# Shaping a nanobody against BetI

The starting design is a nanobody (VHH) modelled against the transcriptional regulator BetI from a Paracoccaceae bacterium.

Target sequence: MFETMRHLLRILRATHKQYLEFAFHPKDRLLAIFDAHFDPKFFTPQHCSFWVQFWSVAPYSAHLERLHRINQSRVKSHFHAELAPLVPAPFCETMRRILQSYLDGVWLSVAQSDREMDPQHARQEARVLIELVLSKEFGGSI

Starting nanobody: DVQLQASGGGSVQAGGSLRLSCVASQNISSIYHMGWYRQVPGSQRERVALIFGDTTKYAGSVEGRFTISRDNAKNSIYLQMNNLKPEDSAVYYCRALEGDDYWGQGTQVTVSS

The predicted pose of the binder on its target:
Amino acid sequence: MFETMRHLLRILRATHKQYLEFAFHPKDRLLAIFDAHFDPKFFTPQHCSFWVQFWSVAPYSAHLERLHRINQSRVKSHFHAELAPLVPAPFCETMRRILQSYLDGVWLSVAQSDREMDPQHARQEARVLIELVLSKEFGGSI
Amino acid sequence: DVQLQASGGGSVQAGGSLRLSCVASQNISSIYHMGWYRQVPGSQRERVALIFGDTTKYAGSVEGRFTISRDNAKNSIYLQMNNLKPEDSAVYYCRALEGDDYWGQGTQVTVSS
């Protein structure tokens, strides 16, 4: 499991860099995080099920726990970097938690599916969620 | 495995128009990220026009002059280039990203003063 997870994390990082090359604006850079996770290399029941197993066992293995912590820190840093120009500083961590929870929840849903899910639908949902998170009313009303 | 074939480049006077075509070897309806890039020798390849599903985005230097479009029935994307300027001279590459990263071979655009 450890070496497989390290390999998958390298591929995910490389895939994210590829999607950043499609970004013109800060919002597009934020979307690139979702696009990498919804890429056909990752967006399958087999792959997402393996990640769910990793999440369940990582707290009980020193090697896997360390790898999980490194990955969590990396993903958090990516979200913060892309949210920083888009939302007021006091809301950045809250918006990051909302977006990352959605991302993890989508992979959990794929892991539970007997069928491959359409990544284009997931991308469209991510766009809607990002628009809601970036809404001026959200910053003004709360 | 997707193969992309770019065509439609050529030489044109400033103020002229060209239409680039990129034909894919397979159905592109499942490919979400497609676009056009350009490169001048000695420079980095730059984004020109991108299409994601029904959304289009343009570099500021071409907005209002260039139009990207997609025809899933013909497995093709297009770049309509109007009011061409000498600074638009470059090799234009089409790209598709879905699982793997696919690039066309490029087509030369030369705009004379």

Numbering runs sequentially along each chain, without an antibody scheme. All structures and binding effects here are predicted, not measured.

The nanobody gathers around a target loop and its neighboring helices. Binder H33, R47, L50, R95 and L97 surround target F22, while R47, L50, K57 and A59 cover target F24. CDR1 also meets target Q120, R123 and R127, and CDR3 reaches target D39 to K41.

Each round makes replacements in the binder of the current lead, the best design so far.

## Round 1: Y32L and E98D

Y32 in CDR1 rests on target Q120 and R123 and hydrogen-bonds to R127. E98 in CDR3 touches target P40 and forms a salt bridge with R123. What happens when both shrink?

Result: The variant is far less likely to bind, by the model, and has no reliable pose. Leucine lacks the hydroxyl and aspartate has less reach, so either could be responsible.

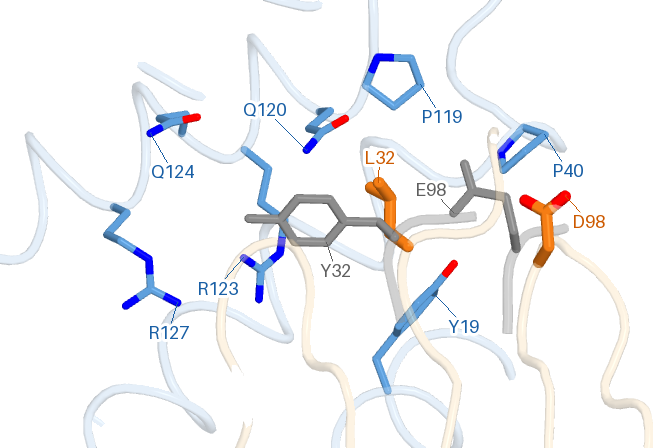
Y32L and E98D near target P40, Q120, R123 and R127, with old side chains gray, new ones orange and target residues blue. Dashes in these pictures mark polar contacts in a single prediction; the description keeps to bonds found in a majority of the models.

## Round 2: R95G and E98D

In CDR3, R95 pairs with target E21 and lies against F22, while E98 pairs with target R123. How do glycine and aspartate compare?

Result: This pair scores far below the current lead, with no dependable placement. Glycine removes both charge and packing surface, though the shortened acid may also contribute.

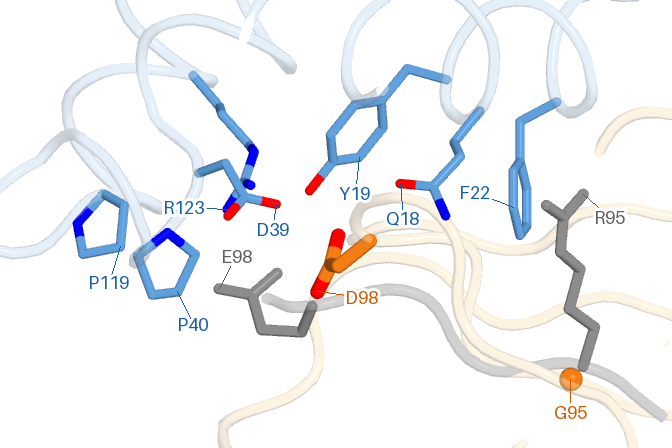
R95G and E98D laid onto the earlier pose, near target F22, P40 and R123.

## Round 3: G35R and L50F

G35 in CDR1 grazes target F22, and L50 in CDR2 sits against target F22 and F24. What does added bulk do?

Result: Binding is far less likely, by the model, and the pose is uncertain. Either larger side chain may crowd the space that target F22 occupies.

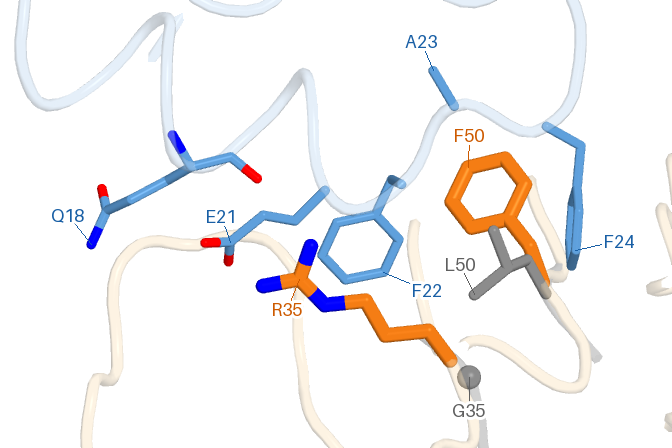
G35R and L50F laid onto the earlier pose, near target F22 and F24.

## Round 4: G99M

The backbone of G99 in CDR3 hydrogen-bonds to target D39 and K41. How does methionine fare here?

Result: It scores far below the current lead and yields no convincing pose. Glycine may permit a backbone shape or close approach that a side chain obstructs.

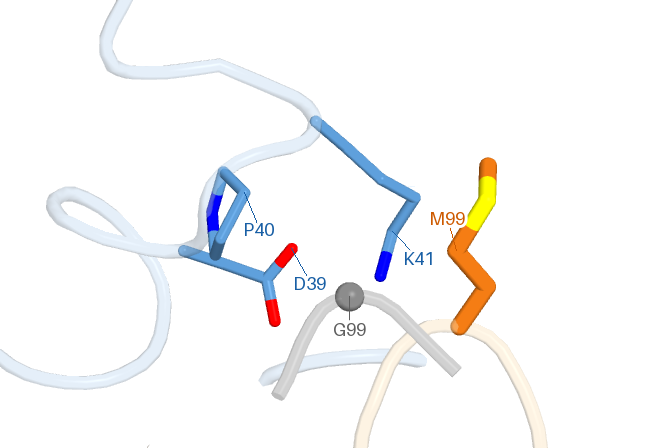
G99M beside target D39, P40 and K41.

## Round 5: I31Q and Y32N

In CDR1, I31 brushes target Q120, while Y32 contacts target Q120, R123 and R127. What follows from two amide side chains?

Result: The design is less likely to bind, by the model. Q31 meets target Q120 and makes a backbone hydrogen bond to R123, but N32 has no stable contact. Binder S29 loses its bond to target Q120, and binder E98 its bridge to target R123. These losses plausibly outweigh the gains.

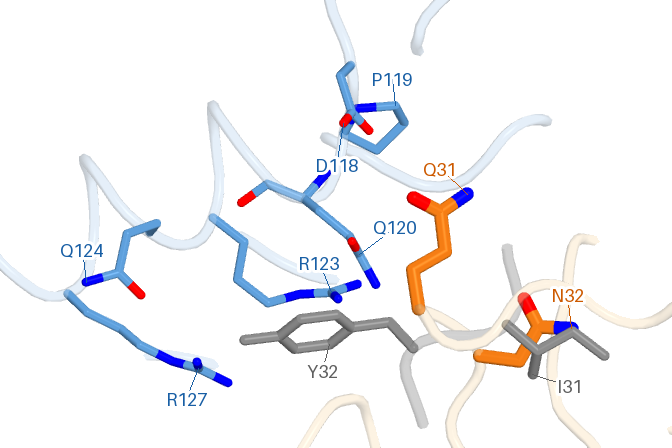
I31Q and Y32N near target Q120, R123 and R127.

## Round 6: Y58W and R95F

Y58 in CDR2 skims target F24, and R95 in CDR3 engages target E21 and F22. How do tryptophan and phenylalanine perform?

Result: Together they score far below the current lead, and the placement is unreliable. Phenylalanine cannot supply arginine's salt bridge, a likely cost, although the tryptophan's share is unknown.

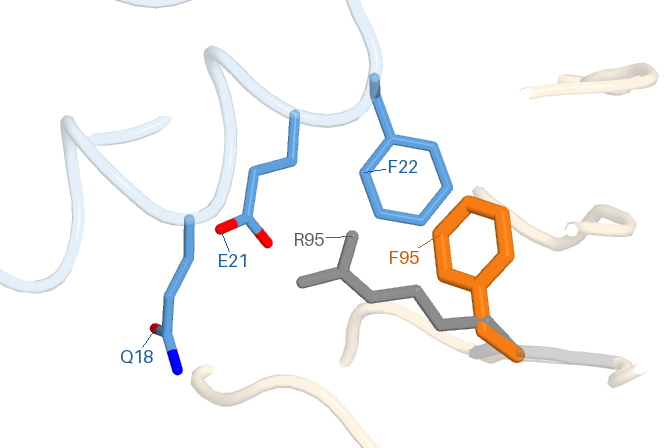
R95F laid onto the earlier pose, near target Q18, E21 and F22.

## Round 7: G35Y

G35 in CDR1 has only slight contact with target F22. What does an aromatic ring do here?

Result: By the model, the variant is far less likely to bind, and no trustworthy pose emerges. Together with the earlier arginine, this suggests little room for a large side chain.

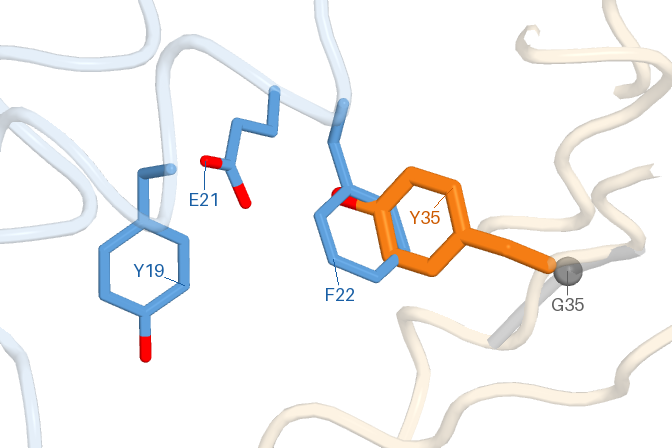
G35Y laid onto the earlier pose, near target Y19, E21 and F22.

## Round 8: M34V and D101Q

M34 in CDR1 just reaches target F22. D101 in CDR3 lies near target E21, another negative charge. How do valine and a neutral amide compare?

Result: The pair scores below the current lead. V34 still grazes target F22, Q101 only brushes target Q18 and E21, and binder S29 loses its bond to target Q120. Any relief from repulsion appears insufficient to offset the other changes.

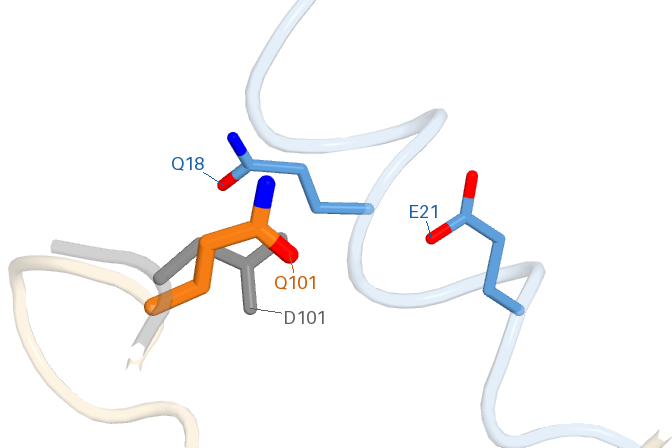
D101Q beside target Q18 and E21.

## Round 9: H33Y and G53D

H33 in CDR1 nestles among target Y19, F22, D35 and R123, hydrogen-bonding to D35. G53 in CDR2 has no lasting target contact. What do a larger ring and an acid bring?

Result: The model makes binding far less likely and leaves the pose unresolved. Tyrosine may fit poorly in histidine's enclosed site, or aspartate may disturb CDR2.

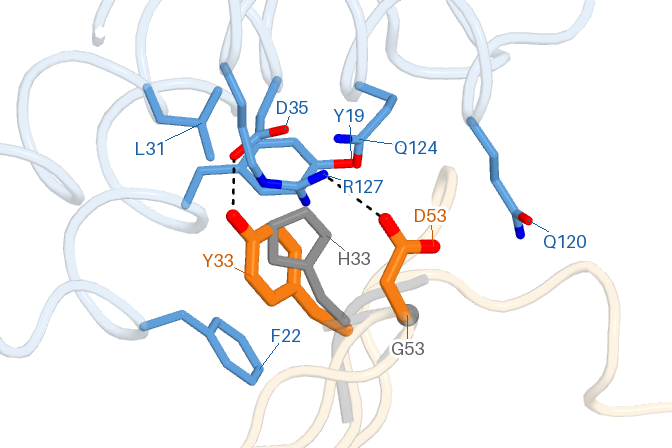
H33Y and G53D near target Y19, F22, D35 and R127.

## Round 10: L97V and G99N

In CDR3, L97 lies against target Q18, Y19 and F22, while G99 bonds through its backbone to target D39 and K41. How do valine and asparagine fare?

Result: They score far below the current lead, without a credible pose. Valine may fall short of leucine's contacts, and losing glycine could matter, as it does with methionine.

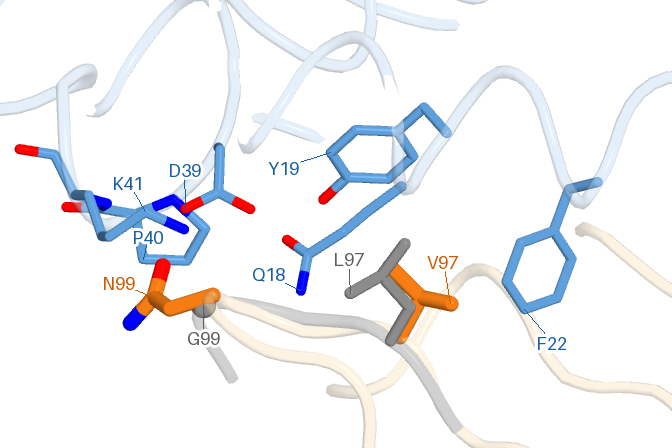
L97V and G99N laid onto the earlier pose, near target Y19, F22, D39 and K41.

## Round 11: D101R

D101 in CDR3 sits close to the similarly charged target E21. What does reversing its charge do?

Result: Arginine is less likely to bind, by the model, and its pose is uncertain. Simple charge matching would suggest a gain, so the contacts do not explain this.

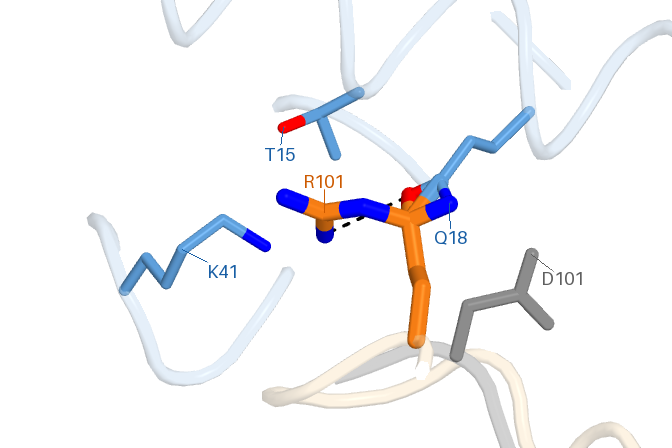
D101R near target T15, Q18 and K41.

## Round 12: F52N and A59L

In CDR2, F52 lightly touches target F22 and R127, and A59 rests on target F24. What comes of asparagine and leucine?

Result: This design scores above the current lead and takes its place. N52 hydrogen-bonds to the backbone of target F22, and L59 keeps the F24 contact. Framework R47 adds contact with target E21 and a bond to the L20 backbone. The new hydrogen bonds and larger nonpolar surface may both help, but neither replacement is tested alone.

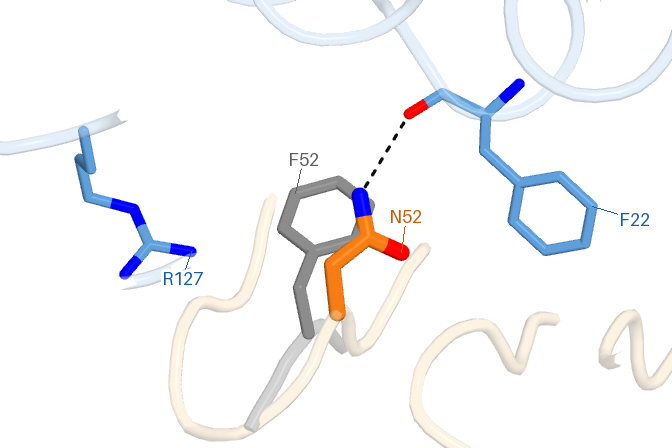
F52N near target F22 and R127.

## Round 13: M34T and L50V

M34 in CDR1 grazes target F22, while L50 in CDR2 contacts target F22 and F24. How do two smaller side chains perform?

Result: The pair is more likely to bind, by the model, and both replacements carry forward. T34 and V50 keep their predecessors' contacts. Binder R47 gains contact with target F22 but loses its L20 bond, binder K57 pairs with target D28, and binder D101 meets target Q18. Less bulk may let the surfaces settle together, though the credit cannot be divided.

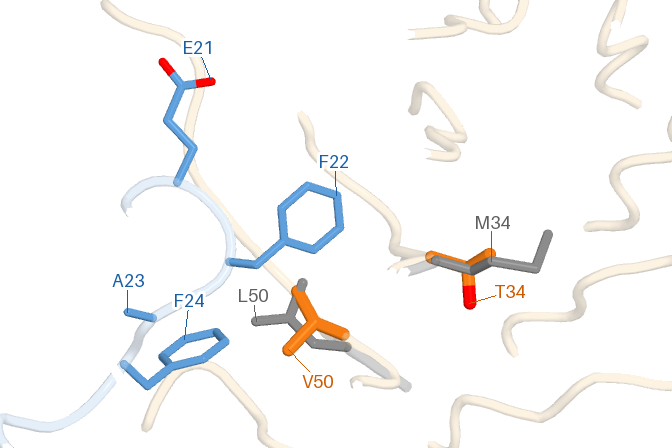
M34T and L50V near target F22 and F24.

## Round 14: D54T

In the current lead, D54 in CDR2 forms a salt bridge with target R127. What does neutral threonine do here?

Result: It scores above the current lead and is kept. T54 merely brushes target Q120. Binder Y32 leaves target R123 and hydrogen-bonds to D118, while binder H33 gains contact with target R123 and binder E98 sits near the like-charged target D39. Giving up the bridge may let CDR1 seat more favorably.

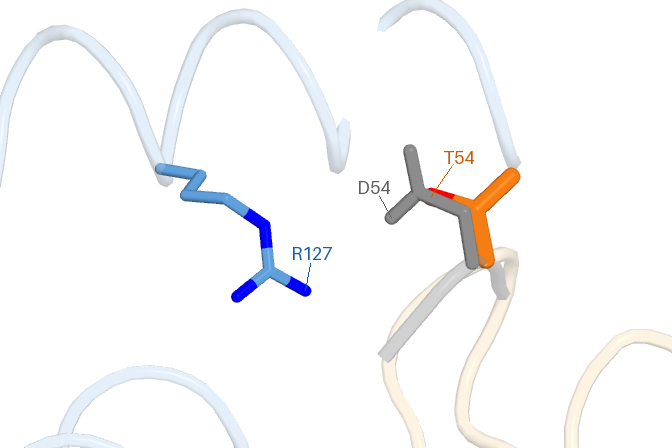
D54T near target R127.

## Round 15: Y32I

Y32 in CDR1 now hydrogen-bonds to target D118 and rests on Q120. How does isoleucine compare?

Result: The variant is far less likely to bind, by the model. I32 touches target Q120 and R123 but cannot bond to D118. Binder S30 and R47 gain hydrogen bonds, yet binder H33, R47 and L59 lose contact with target R123, F22 and F24, respectively. Tyrosine's long reach and hydroxyl may steady the whole interface.

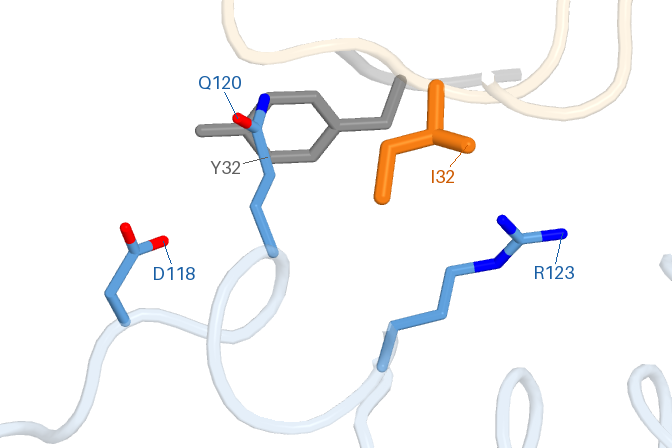
Y32I near target D118, Q120 and R123.

## Round 16: T34I and R95H

T34 in CDR1 skims target F22. R95 in CDR3 lies against target E21 and F22 and pairs with E21. What follows from isoleucine and histidine?

Result: They score far below the current lead, with no reliable pose. Shorter and mostly uncharged, histidine probably cannot sustain the salt bridge, though isoleucine may share the cost.

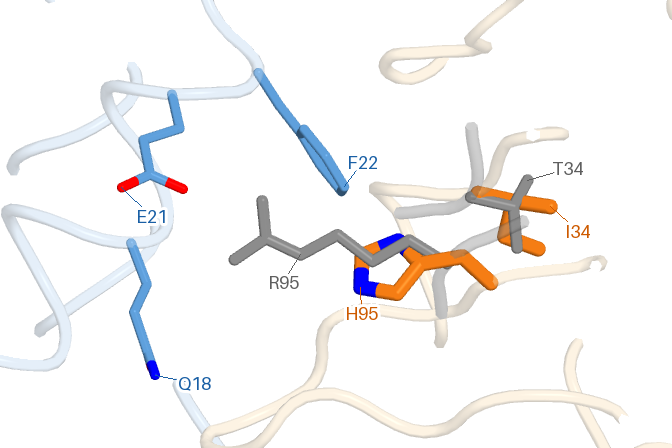
T34I and R95H near target Q18, E21 and F22.

## The resulting design

The best design comes from round 14 and carries M34T, L50V, F52N, D54T and A59L. It scores far above the start and has a confidently predicted interface.

Final nanobody: DVQLQASGGGSVQAGGSLRLSCVASQNISSIYHTGWYRQVPGSQRERVAVINGTTTKYLGSVEGRFTISRDNAKNSIYLQMNNLKPEDSAVYYCRALEGDDYWGQGTQVTVSS

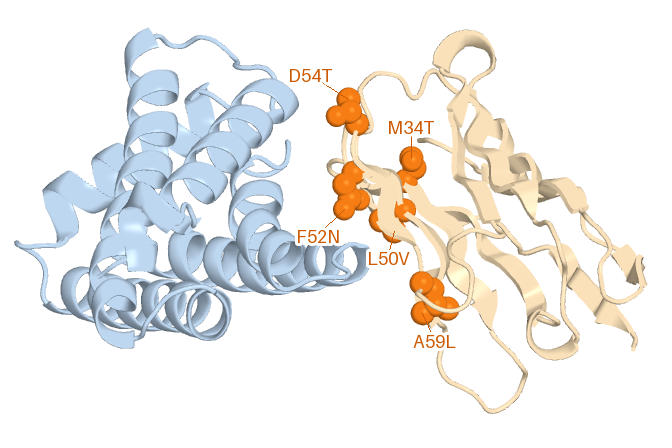
The final complex, with the target pale blue, the binder pale orange and side chains that differ from the start as orange spheres.

## What this target wants

The predictions favor a close fit around target F22 and F24, with nonpolar binder side chains at V50, L59 and L97, and small ones at T34 and G35. Binder Y37, R47 and N52 supply hydrogen bonds to the target backbone from E21 to A23.

Around this center, the favored design has a long positive side chain at binder R95 for target E21 and a long acid at binder E98 for target R123. Binder H33 offers a compact polar ring to target D35, and binder Y32 a hydroxyl to target D118. The evidence for H33, R95, L97 and E98 comes only from paired replacements.

The predictions argue against bulk at binder position 35, replacing G99 and shortening Y32. They also caution against judging by charge alone: arginine at binder position 101 scores below aspartate despite the nearby target acid, while threonine at binder position 54 scores above an aspartate that makes a salt bridge.